# Mutating a minibinder against TnpV

The target is the TnpV protein from Enterococcus.

Target sequence: MNMSLKYYENETGQLIPEVEYPNYPLGRFGKIAVAKLQEENPVEYQIKLVEGDLMKWGHEINKKVWNRVSELTEALEEANPLTPAQQANFEEASKIRMQFREQAIELAMSEIL

Starting minibinder: MSEVEKVAEKIMKFAKAQGIEEVDNPEKAARALAKRYGFDSIDDAYFMLDYLKKKDPEEAAIIIFIAEIIKKSQ

This is the structural model for those sequences.
């Protein structure tokens, strides 16, 4: 996907262009955080929306989750060092690191979202 | 072989090595890899790049290639 959500879909399926896109992309975890806020705390959601802080808040949550993912991934790598054979095989090393990242994502989401 | 074709070939080969099947072209491979890495959009890739550049420059290059292929297919 391109980096912008320049359009949104209304209830009749029409794509509605936005005049100006905010500088705070939500990302994966920001989208989850915004949806959860709307469902669990609709008053706070509306306040952030009206004040124009919603996207910035979601962006900061996304950033926090990714920073935590990096910390947890590094900890998993330190606790489970690659063998010399694995280190010599880029594709295998990458596969193992992806597995650590998957675990780190689950943990970070549980901690923060 | 052009640089674009080299990038496309590298991404296809890497996706197959990661066990991603039924990818027909570089765009599908890149999107499947992005999903495997845990990002929905290129915006998330930037956070990953800061970490990976220090830990594994070759894997960071893969993230860059993924982002370029997805961006070019827009």
């Amino acid at each position: 996907m391109n980096m912008s959500l320049k359009y949104y879909e209304n209830e009749t399926g029409q794509l509605i262009p936005e005049v100006e896109y905010p500088n705070y992309p939500l990302g994966r975890f920001g989208k989850i955080a915004v949806a959860k806020l709307q469902e669990e705390n609709p008053v706070e959601y509306q306040i952030k929306l009206v004040e124009g802080d919603l996207m910035k808040w979601g962006h900061e949550i996304n950033k926090k989750v990714w920073n935590r993912v990096s910390e947890l991934t590094e900890a998993l790598e330190e606790a489970n060092p690659l063998t010399p054979a694995q280190q010599a095989n880029f594709e295998e090393a990458s596969k193992i690191r992806m597995q650590f990242r998957e675990q780190a994502i689950e943990l970070a989401m549980s901690e923060i979202l | 072989m052009s640089e674009v074709e080299k990038v496309a070939e590298k991404i296809m080969k890497f996706a197959k090595a990661q066990g991603i099947e039924e990818v027909d072209n570089p765009e599908k491979a890149a999107r499947a890899l992005a999903k495997r890495y845990g990002f929905d959009s290129i915006d998330d890739a930037y956070f990953m790049l800061d970490y990976l550049k220090k830990k594994d420059p070759e894997e960071a290059a893969i993230i860059i290639f993924i982002a370029e292929i997805i961006k070019k297919s827009q």

Every structure and binding effect described here is computed, not measured.

## M to E at position 48

The starting design is our first reference, and its M48, in helix 3, rests against the target's W66 and R101. What happens with glutamate there?

The mutant is predicted to bind worse and has no reliable placement on the target. Glutamate could in principle pair with arginine, but in this design that may not repay the loss of methionine's nonpolar contact.

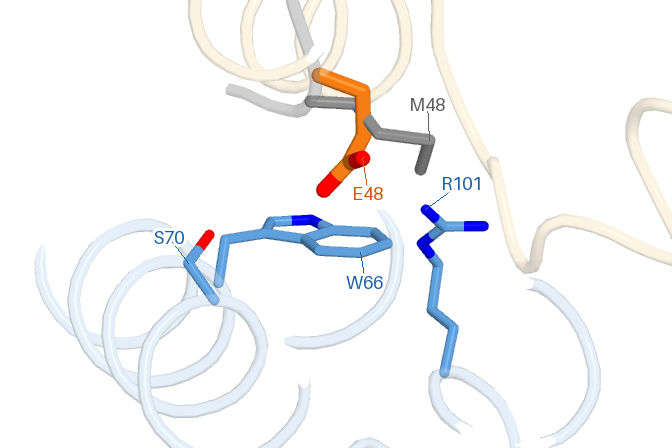
M to E at position 48, overlaid on the reference near target W66, S70 and R101, with the old side chain gray, the new one orange and target residues blue. These views use one predicted model apiece and draw its polar contacts as dashes; the text goes by what most predictions agree on, which may be fewer bonds.

## F to H at position 47, M to E at position 48

Binder F47 lies against the target's K63 and W66, while M48 touches W66 and R101. How does a polar pair fare in their place?

It underperforms in silico, leaving the binding arrangement uncertain. Less hydrophobic cover for target W66 is a plausible cause, though this mutant does not show what histidine does alone.

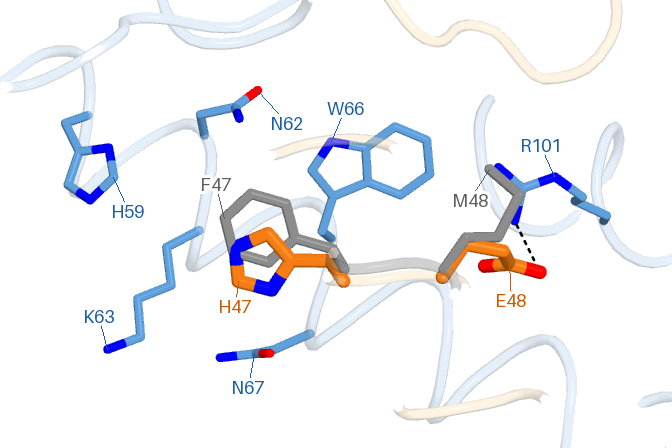
F to H at position 47 and M to E at position 48, with target H59, N62, K63, W66, N67 and R101.

## D to Y at position 43, E to V at position 58

D43 in binder helix 3 meets the target's M3 and P25, and E58 in helix 4 meets its F90. Would tyrosine and valine suit these nonpolar neighbors?

The pair is computed to be unfavorable. No dependable complex emerges, and the effect cannot be assigned to either mutation.

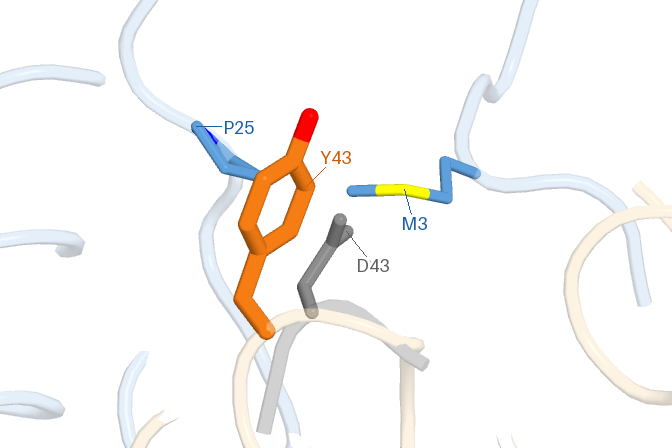
D to Y at position 43, overlaid on the reference beside target M3 and P25.

## I to L at position 70

I70, in binder helix 4, makes no consistent contact with the target. Does swapping it for its isomer leucine matter?

This mutant is a poorer predicted binder, with no well-defined position on the target. The contacts do not explain why.

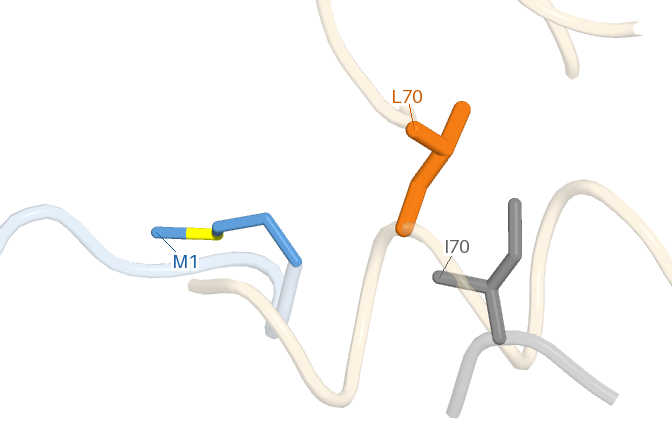
I to L at position 70, overlaid on the reference with target M1.

## F to H at position 47

What if histidine alone replaces binder F47, the ring that leans on target K63 and W66?

Predicted binding is worse, and the mutant cannot be placed with confidence. Histidine is smaller and more polar than phenylalanine, so it probably makes a poorer partner for the tryptophan ring and the lysine's carbon chain.

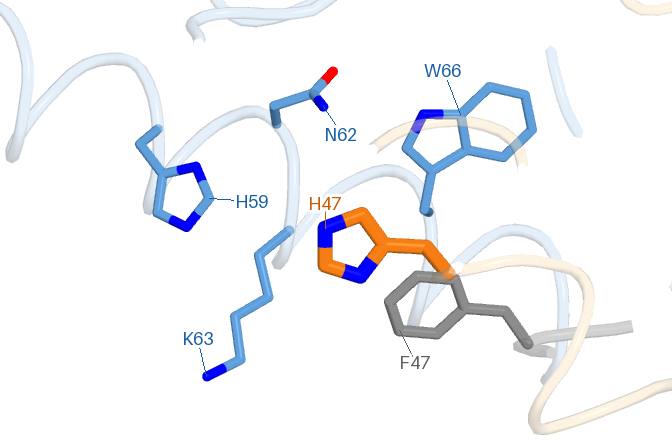
F to H at position 47, with target H59, N62, K63 and W66.

## L to Y at position 49

Binder L49 sits in helix 3 without a lasting target contact. What does a tyrosine do there?

It outperforms the starting design in silico, and this mutant becomes the reference. Y49 touches target V19, and the binder shifts on the target. The longer aromatic side chain likely reaches a nonpolar surface that leucine cannot.

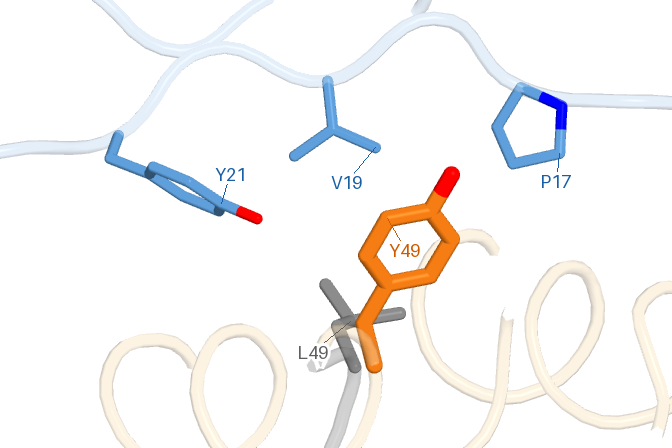
L to Y at position 49, with the old binder overlaid on the new complex near target P17, V19 and Y21.

## E to W at position 59

E59, in binder helix 4, touches target F90 and forms salt bridges with R97 and R101. Is tryptophan a useful trade?

The mutant is predicted to bind far worse, and its placement is unreliable. An aromatic ring might suit F90, but it cannot balance the arginines' charge, and its bulk may crowd the site.

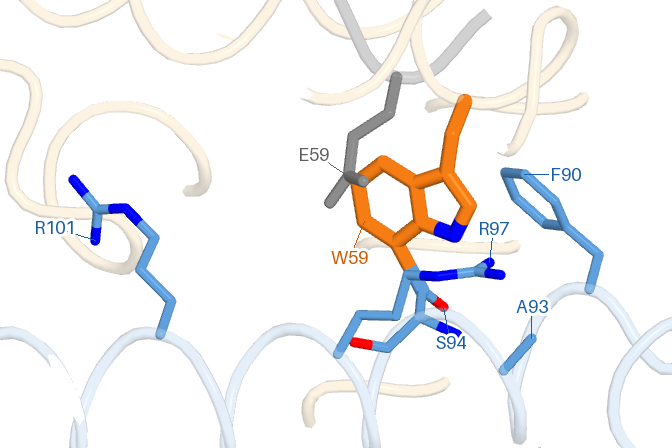
E to W at position 59, with target F90, A93, S94, R97 and R101.

## E to L at position 3

Near the start of helix 1, binder E3 has no regular partner on the target. How does leucine compare?

It underperforms by a wide margin in silico, despite new contacts. L3 meets target Y7, Y8 and L15, binder V4 meets target L5 and Y7, and binder Y49 reaches target P17. Meanwhile, target E91 loses its contact with binder F14 and its backbone hydrogen bond from binder Q18. The new patch may draw helix 1 away from more valuable interactions.

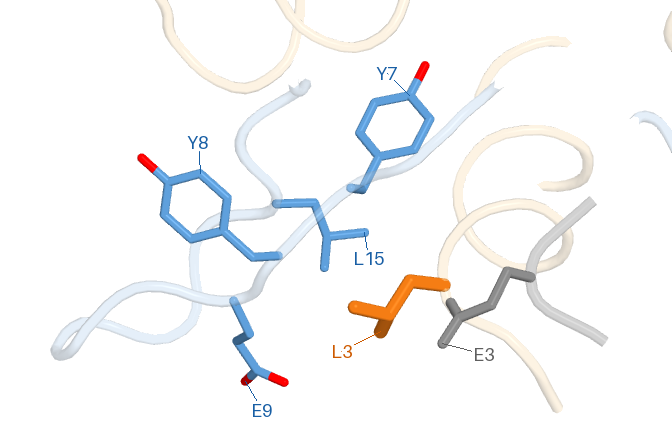
E to L at position 3, with target Y7, Y8, E9 and L15.

## E to D at position 58

Binder E58 lies against target F90. What follows if aspartate keeps the charge but shortens the side chain?

The result is a poorer predicted binder. D58 has no persistent target contact, and the binder moves. Its K13 now meets target F90, its D40 meets G27, and its R36 pairs with E102. However, binder F14 and Q18 lose their links to target E91, and Q18 no longer rests against K95. Side-chain length seems to matter at position 58, since charge alone does not preserve the contact.

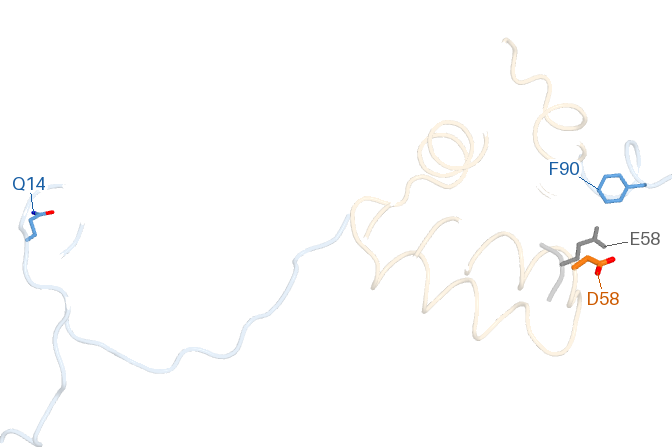
E to D at position 58, with target Q14 and F90.

## Q to M at position 18, M to E at position 48

Q18, in binder helix 1, hydrogen bonds to the backbone of target E91 and K95 and touches K95 and M98. Binder M48 contacts target W66 and R101. What comes of changing both?

This mutant is predicted to bind better, so both mutations join Y49 in the reference. M18 lies along target S94, K95 and M98, and E48 forms a salt bridge with target R101. The binder shifts, pairing its R36 with target E102 and setting its L52 against R97. Binder F14 leaves target E91 and M98, and binder G38 loses its hydrogen bond to R28.

Nonpolar contact at position 18 and charge pairing at 48 may both contribute. E48 alone is unfavorable in predictions on the starting design, so either its value depends on its surroundings or M18 outweighs its cost.

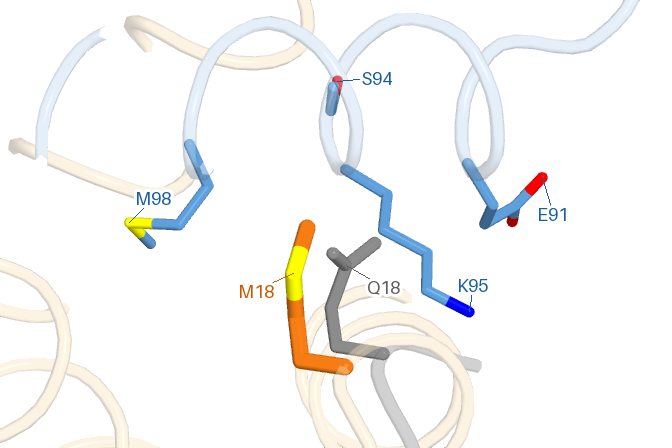
Q to M at position 18, with target E91, S94, K95 and M98.

## F to V at position 39, K to N at position 55

F39, in a binder loop, touches target W66, while K55 in helix 3 forms a salt bridge with target E77. How do the shorter valine and asparagine fare?

Together they are computed to be strongly unfavorable, with no trustworthy binding arrangement. Losing the aromatic contact, the charge pair or both could be responsible.

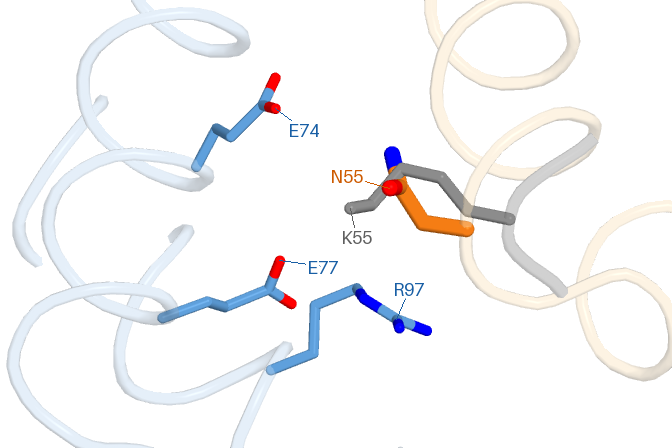
K to N at position 55, overlaid on the reference near target E74, E77 and R97.

## D to Y at position 44, Y to H at position 51

Binder D44 nestles against target G27 and W66, hydrogen bonding to N62, W66 and the backbone of R28. Binder Y51 touches target S70 and T73 and hydrogen bonds to E77 and the backbone of E74. What happens when both helix 3 residues change?

Predicted binding is much worse, and the complex is poorly defined. Tyrosine probably cannot fit the compact polar site that aspartate fills, and histidine may fall short of Y51's partners, but neither effect is isolated.

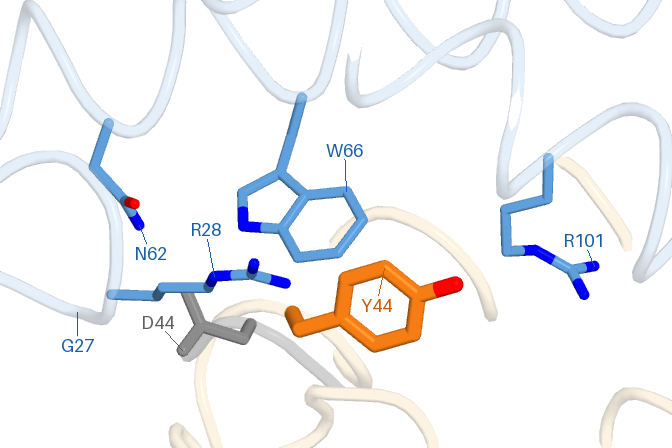
D to Y at position 44, overlaid on the reference among target G27, R28, N62, W66 and R101.

## F to W at position 47

Binder F47 still rests on target K63 and W66. Would a larger ring suit this spot?

Tryptophan makes a far poorer predicted binder. W47 keeps both partners and adds target N67, and binder D56 gains a hydrogen bond to target S94. These contacts do not account for the drop, though the larger ring may fit awkwardly.

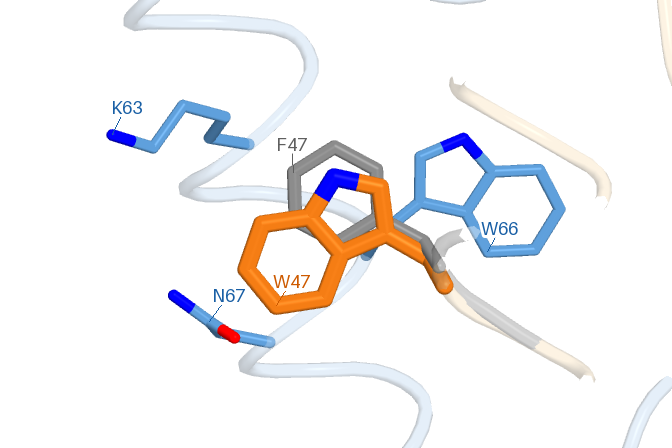
F to W at position 47, with target K63, W66 and N67.

## E to W at position 59, alongside M18 and E48

In the current reference, E59 still touches target F90 and pairs with R97 and R101. With binder E48 also engaging R101, how does tryptophan do?

Again it underperforms heavily in silico and gives no reliable complex. E48 apparently cannot stand in for a glutamate that reaches both arginines.

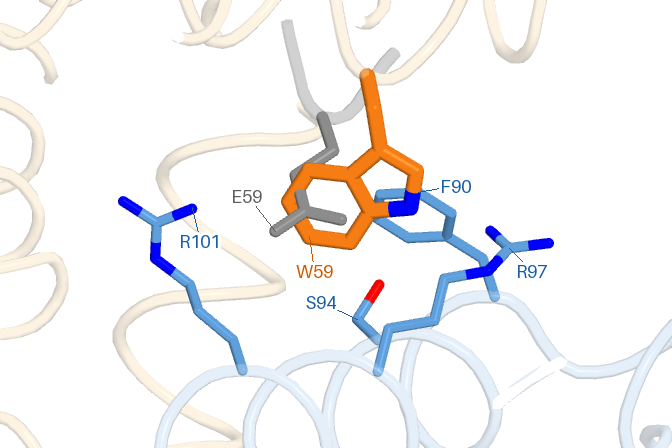
E to W at position 59, with target F90, S94, R97 and R101.

## F to L at position 65

F65, in binder helix 4, has no sustained contact with the target. Does a smaller hydrophobic residue change anything?

The mutation is computed to be favorable and is carried into the reference. L65 also stays off the target, but elsewhere binder M18 gains contact with target E91. Target R28 now touches binder D44 and regains its hydrogen bond to the backbone of binder G38. The effect is presumably indirect, perhaps through how the binder's helices settle together.

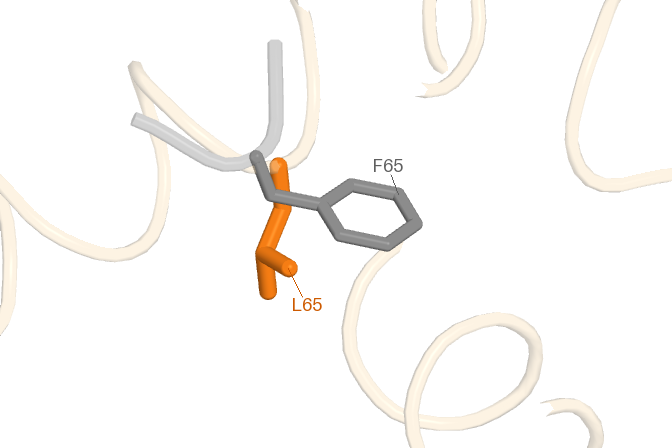
F to L at position 65, with no target residue close enough to be drawn.

## A to S at position 17, I to V at position 63

A17 in binder helix 1 touches target E91, while I63 in helix 4 has no stable target contact. What do these conservative mutations do?

Predicted binding is about the same, and the reference stands. S17 still meets E91 and V63 stays off the target, although binder M18 loses its E91 contact. The changes appear mild enough to be tolerated together.

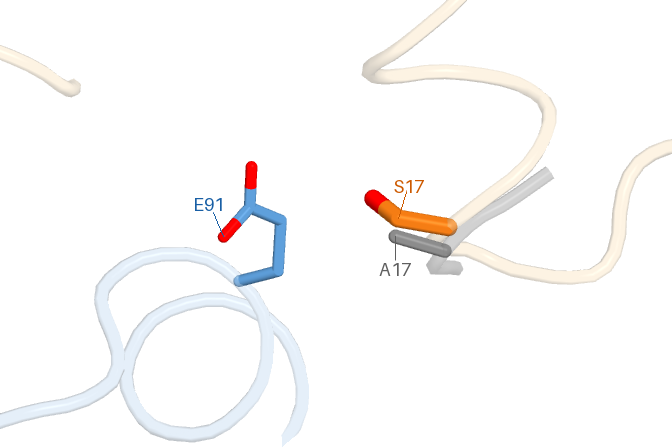
A to S at position 17, with target E91.

## F to H at position 47, alongside M18, E48, Y49 and L65

Binder F47 now contacts target H59 as well as K63 and W66. How does histidine fare in this setting?

It is predicted to bind worse. H47 retains only W66. Binder M18 trades target E91 for M98, and binder D44 no longer rests against target R28. With both histidine and tryptophan falling short, phenylalanine seems the closest match in size and nonpolar character.

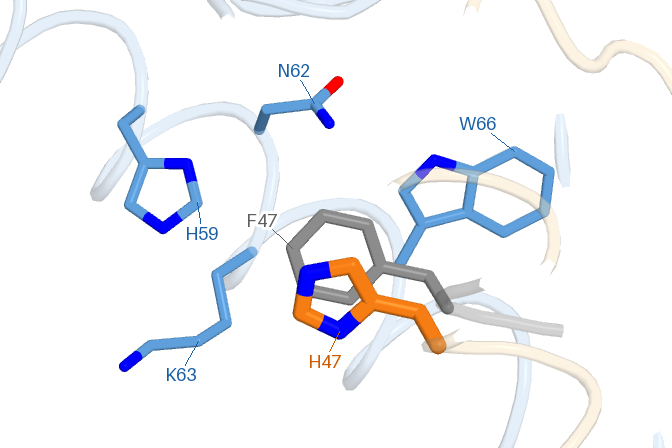
F to H at position 47, with target H59, N62, K63 and W66.

## What the predictions favor against TnpV

The best design carries Q to M at position 18, M to E at position 48, L to Y at position 49 and F to L at position 65. It is predicted to bind far better than the start, with a confidently modelled interface.

Final sequence: MSEVEKVAEKIMKFAKAMGIEEVDNPEKAARALAKRYGFDSIDDAYFEYDYLKKKDPEEAAIIILIAEIIKKSQ

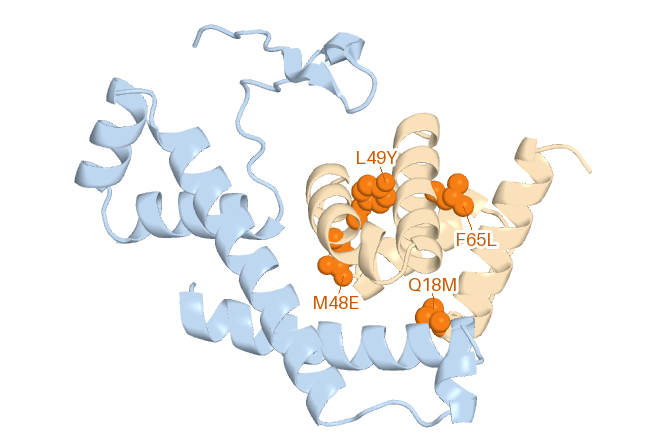
The final complex, with the target pale blue, the binder pale orange and side chains that differ from the start as orange spheres.

Around target W66, the predictions favor phenylalanine at binder position 47. They also support keeping aromatic F39 and the small, hydrogen-bonding D44 there, with Y51 and K55 farther along helix 3, although these are only changed in pairs.

The favored design matches the target's charges. Binder E48, D56 and E59 face the target's R97 and R101 patch, while binder D40, R36 and K55 pair with target K31, E102 and E77, respectively. Along the target helix from F90 to K95, binder F14, A17, M18 and I62 supply nonpolar contact, and glutamate at position 58 reaches F90 where aspartate does not. Y49 and L65 are favored too, though neither holds a consistent target contact in the final complex.

The predictions argue against histidine or tryptophan at position 47, tryptophan at 59, aspartate at 58, and leucine at 3 or 70. Above all, they favor preserving the fit around the target's W66, F90 and arginines over simply adding contacts.